Client: The target is a bacterial nucleotidyltransferase domain-containing protein.

Target sequence: MDTRSIVDALRGYFESRPDGIVCAWLFGSVARGSARPDSDVDVAVLLDREPPETLEGSAAAMAGDVEAAIGRPVDLVVLNRAPVDLIHRVLRDGVLLVERDRNARVRFEVRARNEFFDLKPHLDRYRRAAERAHGRP

Starting binder: PDEEKIKIIIEEAKKLGIEVSEEEAKEILNLIRELGIDVESMSEEYFRKWLKMNLPLVYEMWKHNR

Predicted structure:
Amino acid sequence: MDTRSIVDALRGYFESRPDGIVCAWLFGSVARGSARPDSDVDVAVLLDREPPETLEGSAAAMAGDVEAAIGRPVDLVVLNRAPVDLIHRVLRDGVLLVERDRNARVRFEVRARNEFFDLKPHLDRYRRAAERAHGRP
Amino acid sequence: PDEEKIKIIIEEAKKLGIEVSEEEAKEILNLIRELGIDVESMSEEYFRKWLKMNLPLVYEMWKHNR
């Protein structure tokens, strides 16, 4: 099953099961076109609200539903509380599968990119500049 | 001031194939601030880099909300 066939199956699933997601991406080796035939299918979702329950329980249930729908092992992550590095990998490599709330998706992506962009390239430079310029208002 | 940032938005949008008026660029600048981005602390060079990366998304949101 090639990447296009996997994307089509995932899009079909997500179009028919909309509850509580803002959007979803395929990412990882399948999205990059570098997957082995036995690779897990990496899926990321952004939820429209954070439930009071653990995110791991919700992710596992959704992963099982997606696996049943596409007939392949699925590794599903929820981006709402994910580490910034994981979010960046999803946004860098990801193929958008479904979008239910464009404003929420764009807000999430912009904020995530800004946080990653500001932290990685500028953190040491910004701190050093502030240290050299001590005494500034 | 806003005038310089508005000019930069128009210039960077044009490089991306996006035509915006001064009034539209002003609205886009306001949307960027509403997203929590501290444009005031950015150098011009950093703001241009930020726009190169994010302006297509911000423009998409702005058009959606019109």

Consultant: All structures and outcomes discussed here are computed predictions, not laboratory measurements.

Client: What does the binder mutation D38E do?

Consultant: Predicted affinity is about the same, so the starting design remains the running best. The mutation lengthens an acidic side chain in a binder loop, and neither version makes lasting contact with the target.

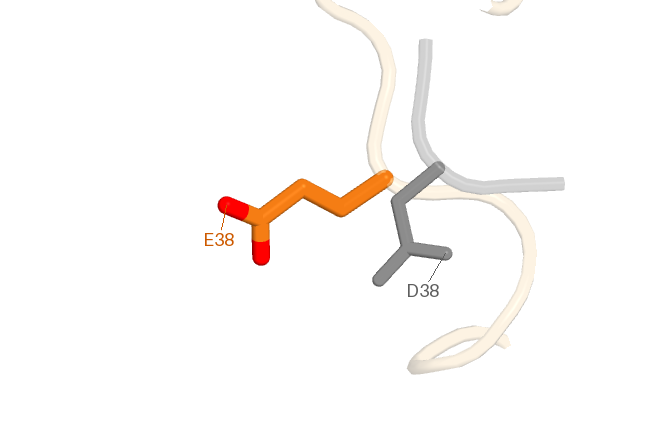
D38E, with no target residue near enough to draw; close-ups show the old side chain in gray, the new one in orange and any target residues in blue. Dashes in these pictures mark polar contacts in a single prediction; the text goes by what most predictions agree on, which may be fewer bonds.

Client: How about L35W+Y46V+H64Y?

Consultant: That variant comes out behind in the prediction and is dropped. In the starting binder, L35 in helix 2 rests against the target's R107 and V110, with a backbone hydrogen bond to R111. In helix 3, Y46 touches target F117 and hydrogen-bonds to D118, while H64 lies against target R102. The variant has no reliable placement on the target, so its contacts are unknown, and no single mutation can be blamed.

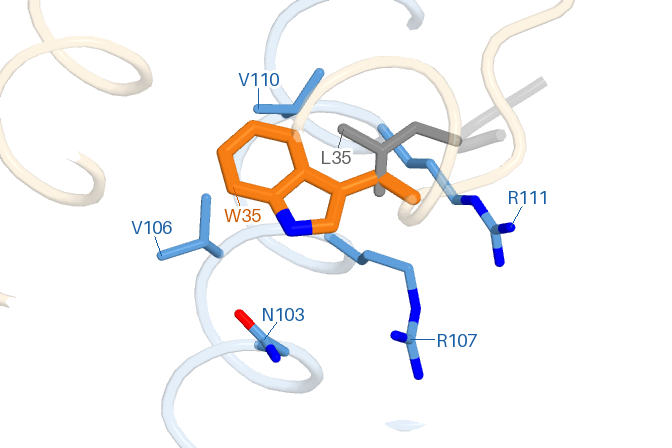
L35W, with target residues N103, V106, R107, V110 and R111.

Client: And E24D+I37Q+P56K?

Consultant: Predicted affinity is higher, and this becomes the running best. In the binder's loop, I37 lies against target V110 and N114, whereas Q37 hydrogen-bonds to N114. Binder positions 24 and 56, in helices 2 and 3, have no persistent target contact before or after. Elsewhere, binder L35 loses its backbone bond to target R111, binder L57 loses contact with target V110, and binder E60 no longer sits near the like-charged target E99. Pairing one amide with another at position 37 plausibly helps, as might reduced repulsion, but the mutations arrive together and the credit cannot be divided.

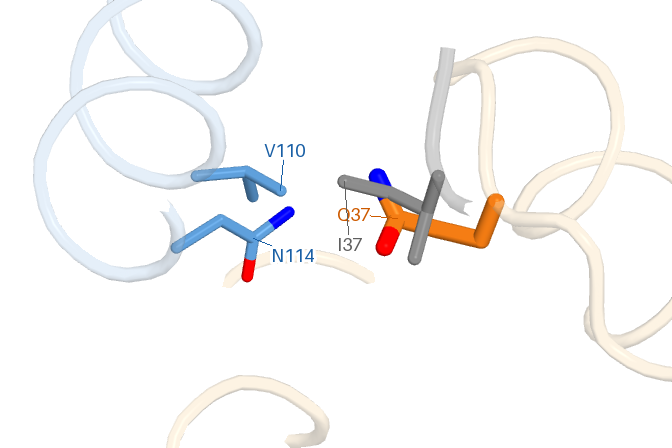
I37Q, with target residues V110 and N114.

Client: What happens with N65E?

Consultant: It falls far behind in the prediction and is not kept. N65, in binder helix 3, hydrogen-bonds to target N103; with glutamate, the binding arrangement becomes uncertain. Asparagine can both donate and accept hydrogen bonds, while a carboxylate only accepts, so the lost donor or the added charge may be responsible.

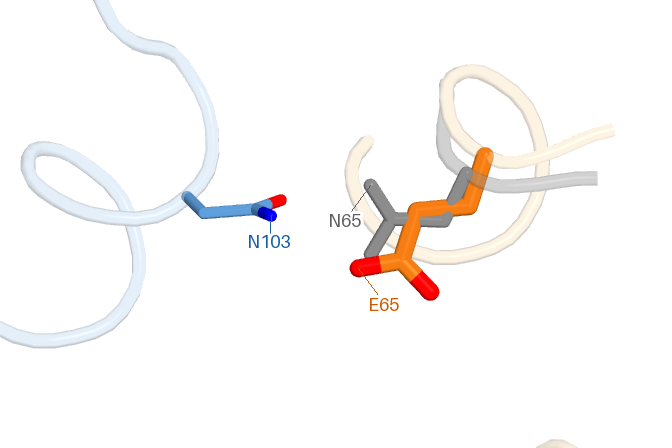
N65E, overlaid on the earlier design's pose, with target residue N103.

Client: How does K49L+L57T+E60A fare?

Consultant: Predicted affinity is much lower, so the running best stands. All three sit in binder helix 3, where K49 grazes target F117, L57 leans on target E109 and R113, and E60 forms a salt bridge with target R105. The variant cannot be placed with confidence. Alanine cannot make that salt bridge, which is one possible cost, but its effect is not isolated.

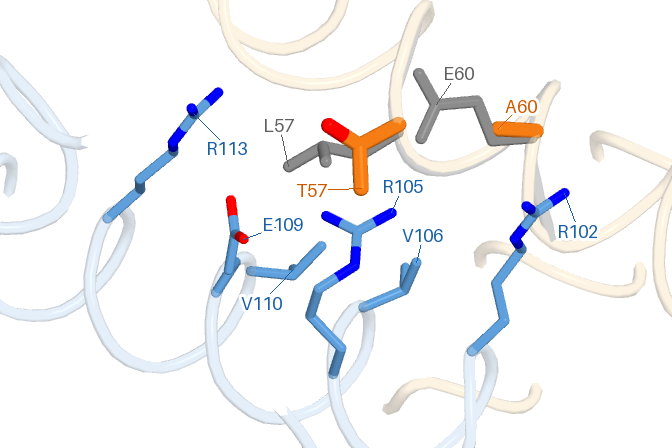
L57T+E60A, overlaid on the earlier design's pose, with target residues R102, R105, V106, E109, V110 and R113.

Client: What about K63E?

Consultant: This one comes out ahead in the prediction and is carried forward. Position 63 is in binder helix 3, but neither lysine nor glutamate holds a contact with the target, so contacts do not explain the gain. A more negative binder might suit this arginine-rich target surface at longer range, though that is conjecture.

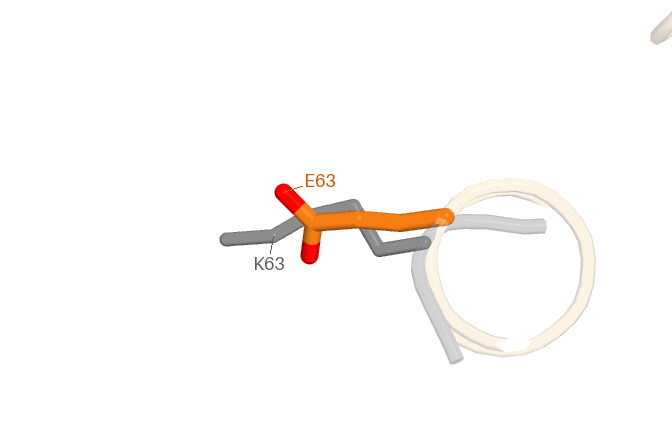
K63E, with no target residue close enough to show.

Client: And L57F?

Consultant: Predicted affinity is far lower, and leucine stays. In the running best, binder L57 nestles against target E109, V110 and R113. With phenylalanine, no dependable binding pose emerges. The larger, rigid ring may not fit between the binder and the target helix.

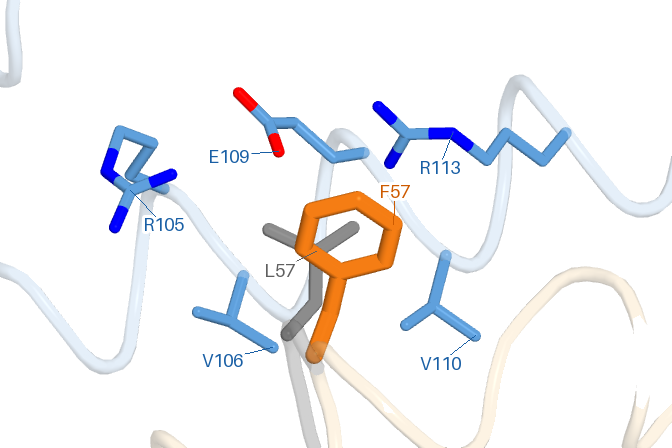
L57F, with target residues R105, V106, E109, V110 and R113.

Client: What does L35Y+W50Y+L57W give?

Consultant: A variant that lands far behind in the prediction and is set aside. Beforehand, binder L35 touches target R107, binder W50 hydrogen-bonds to target N114, and binder L57 meets target E109, V110 and R113. Afterward, the pose is too uncertain to read. Crowding at 57 would agree with the phenylalanine result, but the other mutations may also contribute.

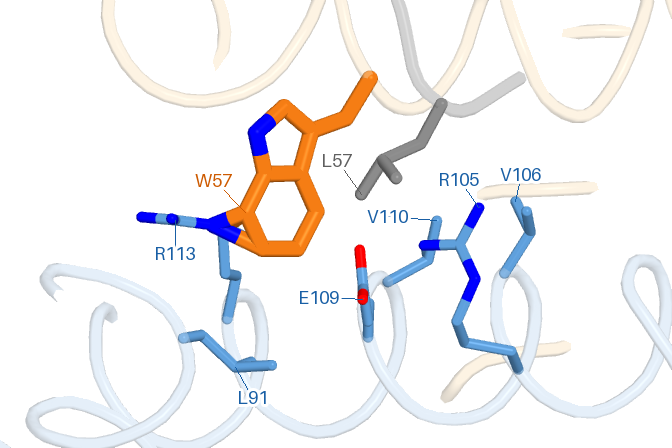
L57W, with target residues L91, R105, V106, E109, V110 and R113.

Client: How does M61I compare?

Consultant: Its predicted affinity is much lower, so methionine is retained. M61, in binder helix 3, fits against target N103 and V106, and the isoleucine variant has no trustworthy placement. Both residues are hydrophobic, which suggests that shape matters: methionine is long and flexible, whereas isoleucine branches next to the backbone.

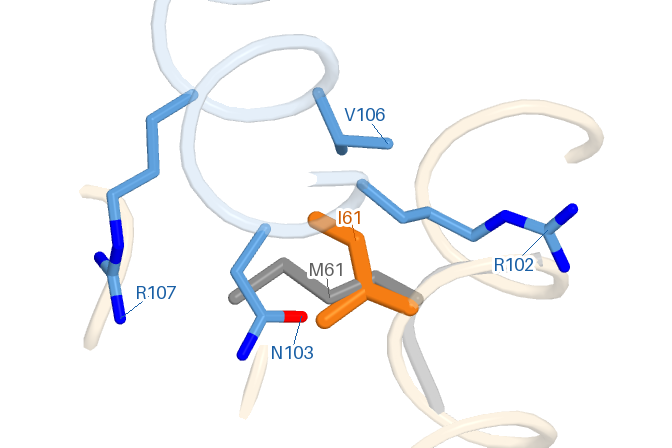
M61I, overlaid on the earlier design's pose, with target residues R102, N103, V106 and R107.

Client: What about L57S?

Consultant: It comes out far ahead in the prediction and becomes the running best. Leucine offers only nonpolar contact to the target's E109, V110 and R113. Serine hydrogen-bonds to both E109 and R113 and sits against target V106. A hydroxyl can donate to a carboxylate and accept from an arginine, so it probably suits these charged neighbours better, and its small size may let the helices settle closely.

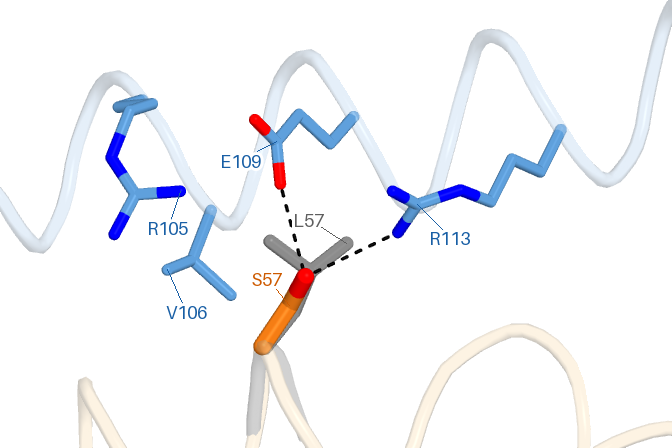
L57S, with the old binder overlaid on the new pose, beside target residues R105, V106, E109 and R113.

Client: And M42N+S57Y+N65A?

Consultant: Predicted affinity drops sharply, and none of these is kept. M42, in a binder loop, has no regular target partner, but binder S57 hydrogen-bonds to target E109 and R113, and binder N65 to target N103. How the variant would sit is unresolved. Tyrosine carries its hydroxyl much farther out than serine, and alanine's side chain cannot hydrogen-bond, so either change could be costly.

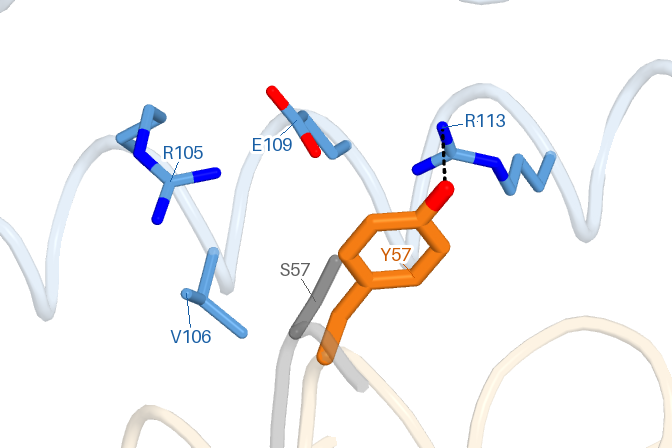
S57Y, with target residues R105, V106, E109 and R113.

Client: What does S57N do?

Consultant: It ends up far behind in the prediction, so serine stays. Binder N57 still touches target V106 and hydrogen-bonds to E109, but the bond to target R113 is gone. Polarity alone seems insufficient, and serine's exact size and geometry may be what lets it engage both charged residues. Even threonine, with its similar hydroxyl, appears in a losing variant, although other mutations cloud that comparison.

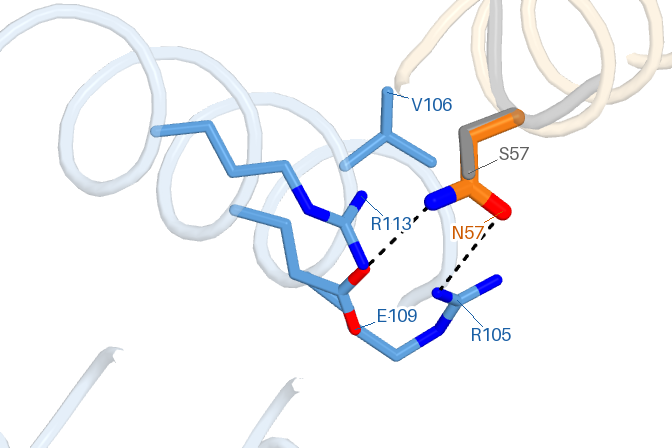
S57N, with the old binder overlaid on the new pose, beside target residues R105, V106, E109 and R113.

Client: How about N65H?

Consultant: Predicted affinity is lower, leaving the running best in place. Binder H65 hydrogen-bonds to target N103 just as asparagine does, so the contacts do not account for the loss. The compact amide may simply fit better than a ring.

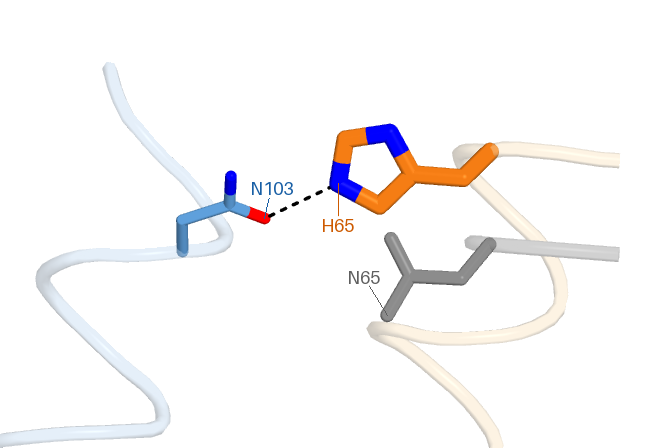
N65H, with target residue N103.

Client: And Q37S?

Consultant: The two come out about level in the prediction, and glutamine stays. Serine in this binder loop only brushes target N114, giving up the hydrogen bond, while binder L35 gains contact with target V110. These changes may offset each other, or the Q37 bond may contribute little. That is further reason not to credit I37Q alone for the earlier gain.

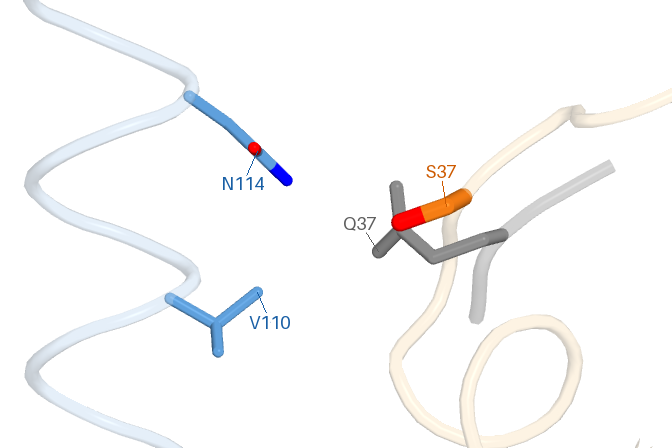
Q37S, with target residues V110 and N114.

Client: What happens with H64D?

Consultant: Predicted affinity is far lower, so histidine is kept. In binder helix 3, H64 rests against target R102; aspartate keeps that contact and adds a salt bridge to it. The contacts therefore do not explain the result. Perhaps the ring gives arginine a broader surface to lie on, or aspartate weakens the helix. A new salt bridge does not guarantee a better prediction.

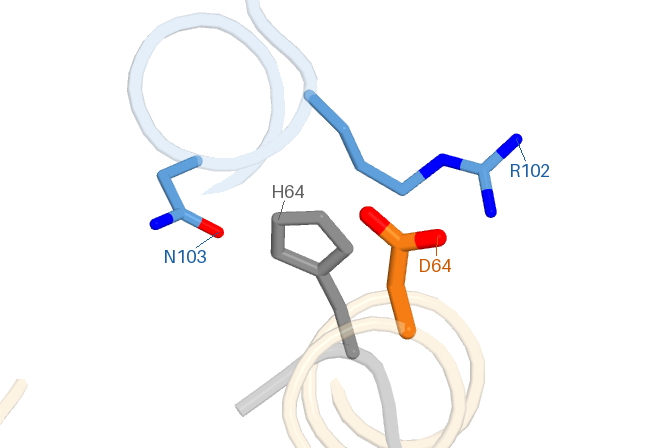
H64D, with target residues R102 and N103.

Client: How does V39D fare?

Consultant: Predicted affinity is essentially unchanged, and the mutation is not adopted. This binder loop position has no sustained contact with the target as either valine or aspartate, which may be why such different side chains are tolerated.

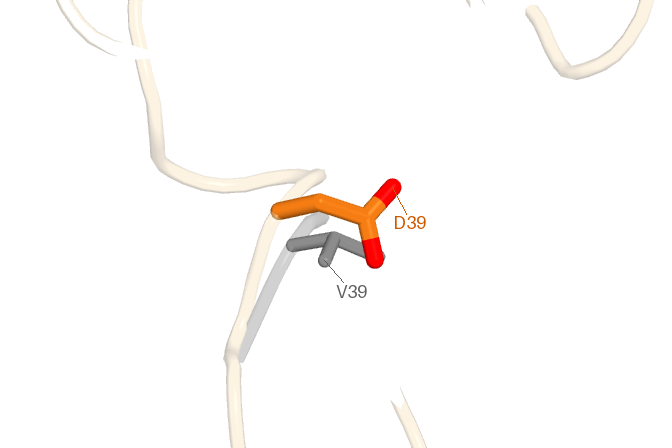
V39D, with no target residue near enough to appear.

Client: What about M61H?

Consultant: It comes out far behind in the prediction and is discarded. Binder M61 lies against target N103 and V106, whereas the histidine variant gives no credible pose. Taken with M61I, this suggests that the site prefers a flexible, unbranched, nonpolar side chain to either a polar ring or a branched one.

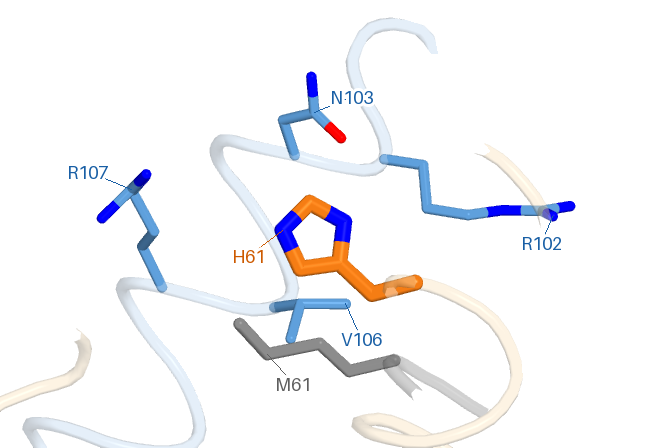
M61H, with target residues R102, N103, V106 and R107.

Client: Which design is best overall?

Consultant: The one carrying E24D+I37Q+P56K+L57S+K63E. Its predicted affinity is far higher than the starting binder's, and its interface is modelled with confidence.

Final binder: PDEEKIKIIIEEAKKLGIEVSEEDAKEILNLIRELGQDVESMSEEYFRKWLKMNLKSVYEMWEHNR

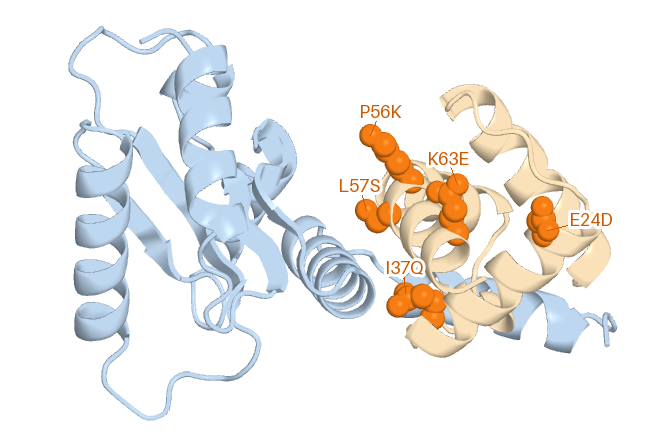
The whole final complex, with the target in pale blue, the binder in pale orange and side chains that differ from the start as orange spheres.

Client: So what does this target want from a binder?

Consultant: The predictions favor a binder helix lying along the target's helical surface from R102 to F117. The clearest preference is serine at binder position 57, hydrogen-bonding to target E109 and R113. Single mutations also support a flexible methionine at 61 against target N103 and V106, histidine at 64 against target R102, and asparagine's neutral amide at 65 bonding to target N103.

Other modelled contacts are not tested individually: binder E60 pairs with target R105, binder W50 hydrogen-bonds to target N114, and binder L35 touches target R107. Binder M53 meets target R113 and F117, and binder N54 meets target V110 and R113.

The binder's loop looks more forgiving, accepting glutamine or serine at 37 and acidic residues at 38 and 39. Away from direct contact, glutamate is favored over lysine at 63. The predictions argue against aromatic rings or asparagine at 57, isoleucine or histidine at 61, aspartate at 64, and glutamate or histidine at 65. Despite the target's many arginines, fit appears to matter more at the interface than added negative charge.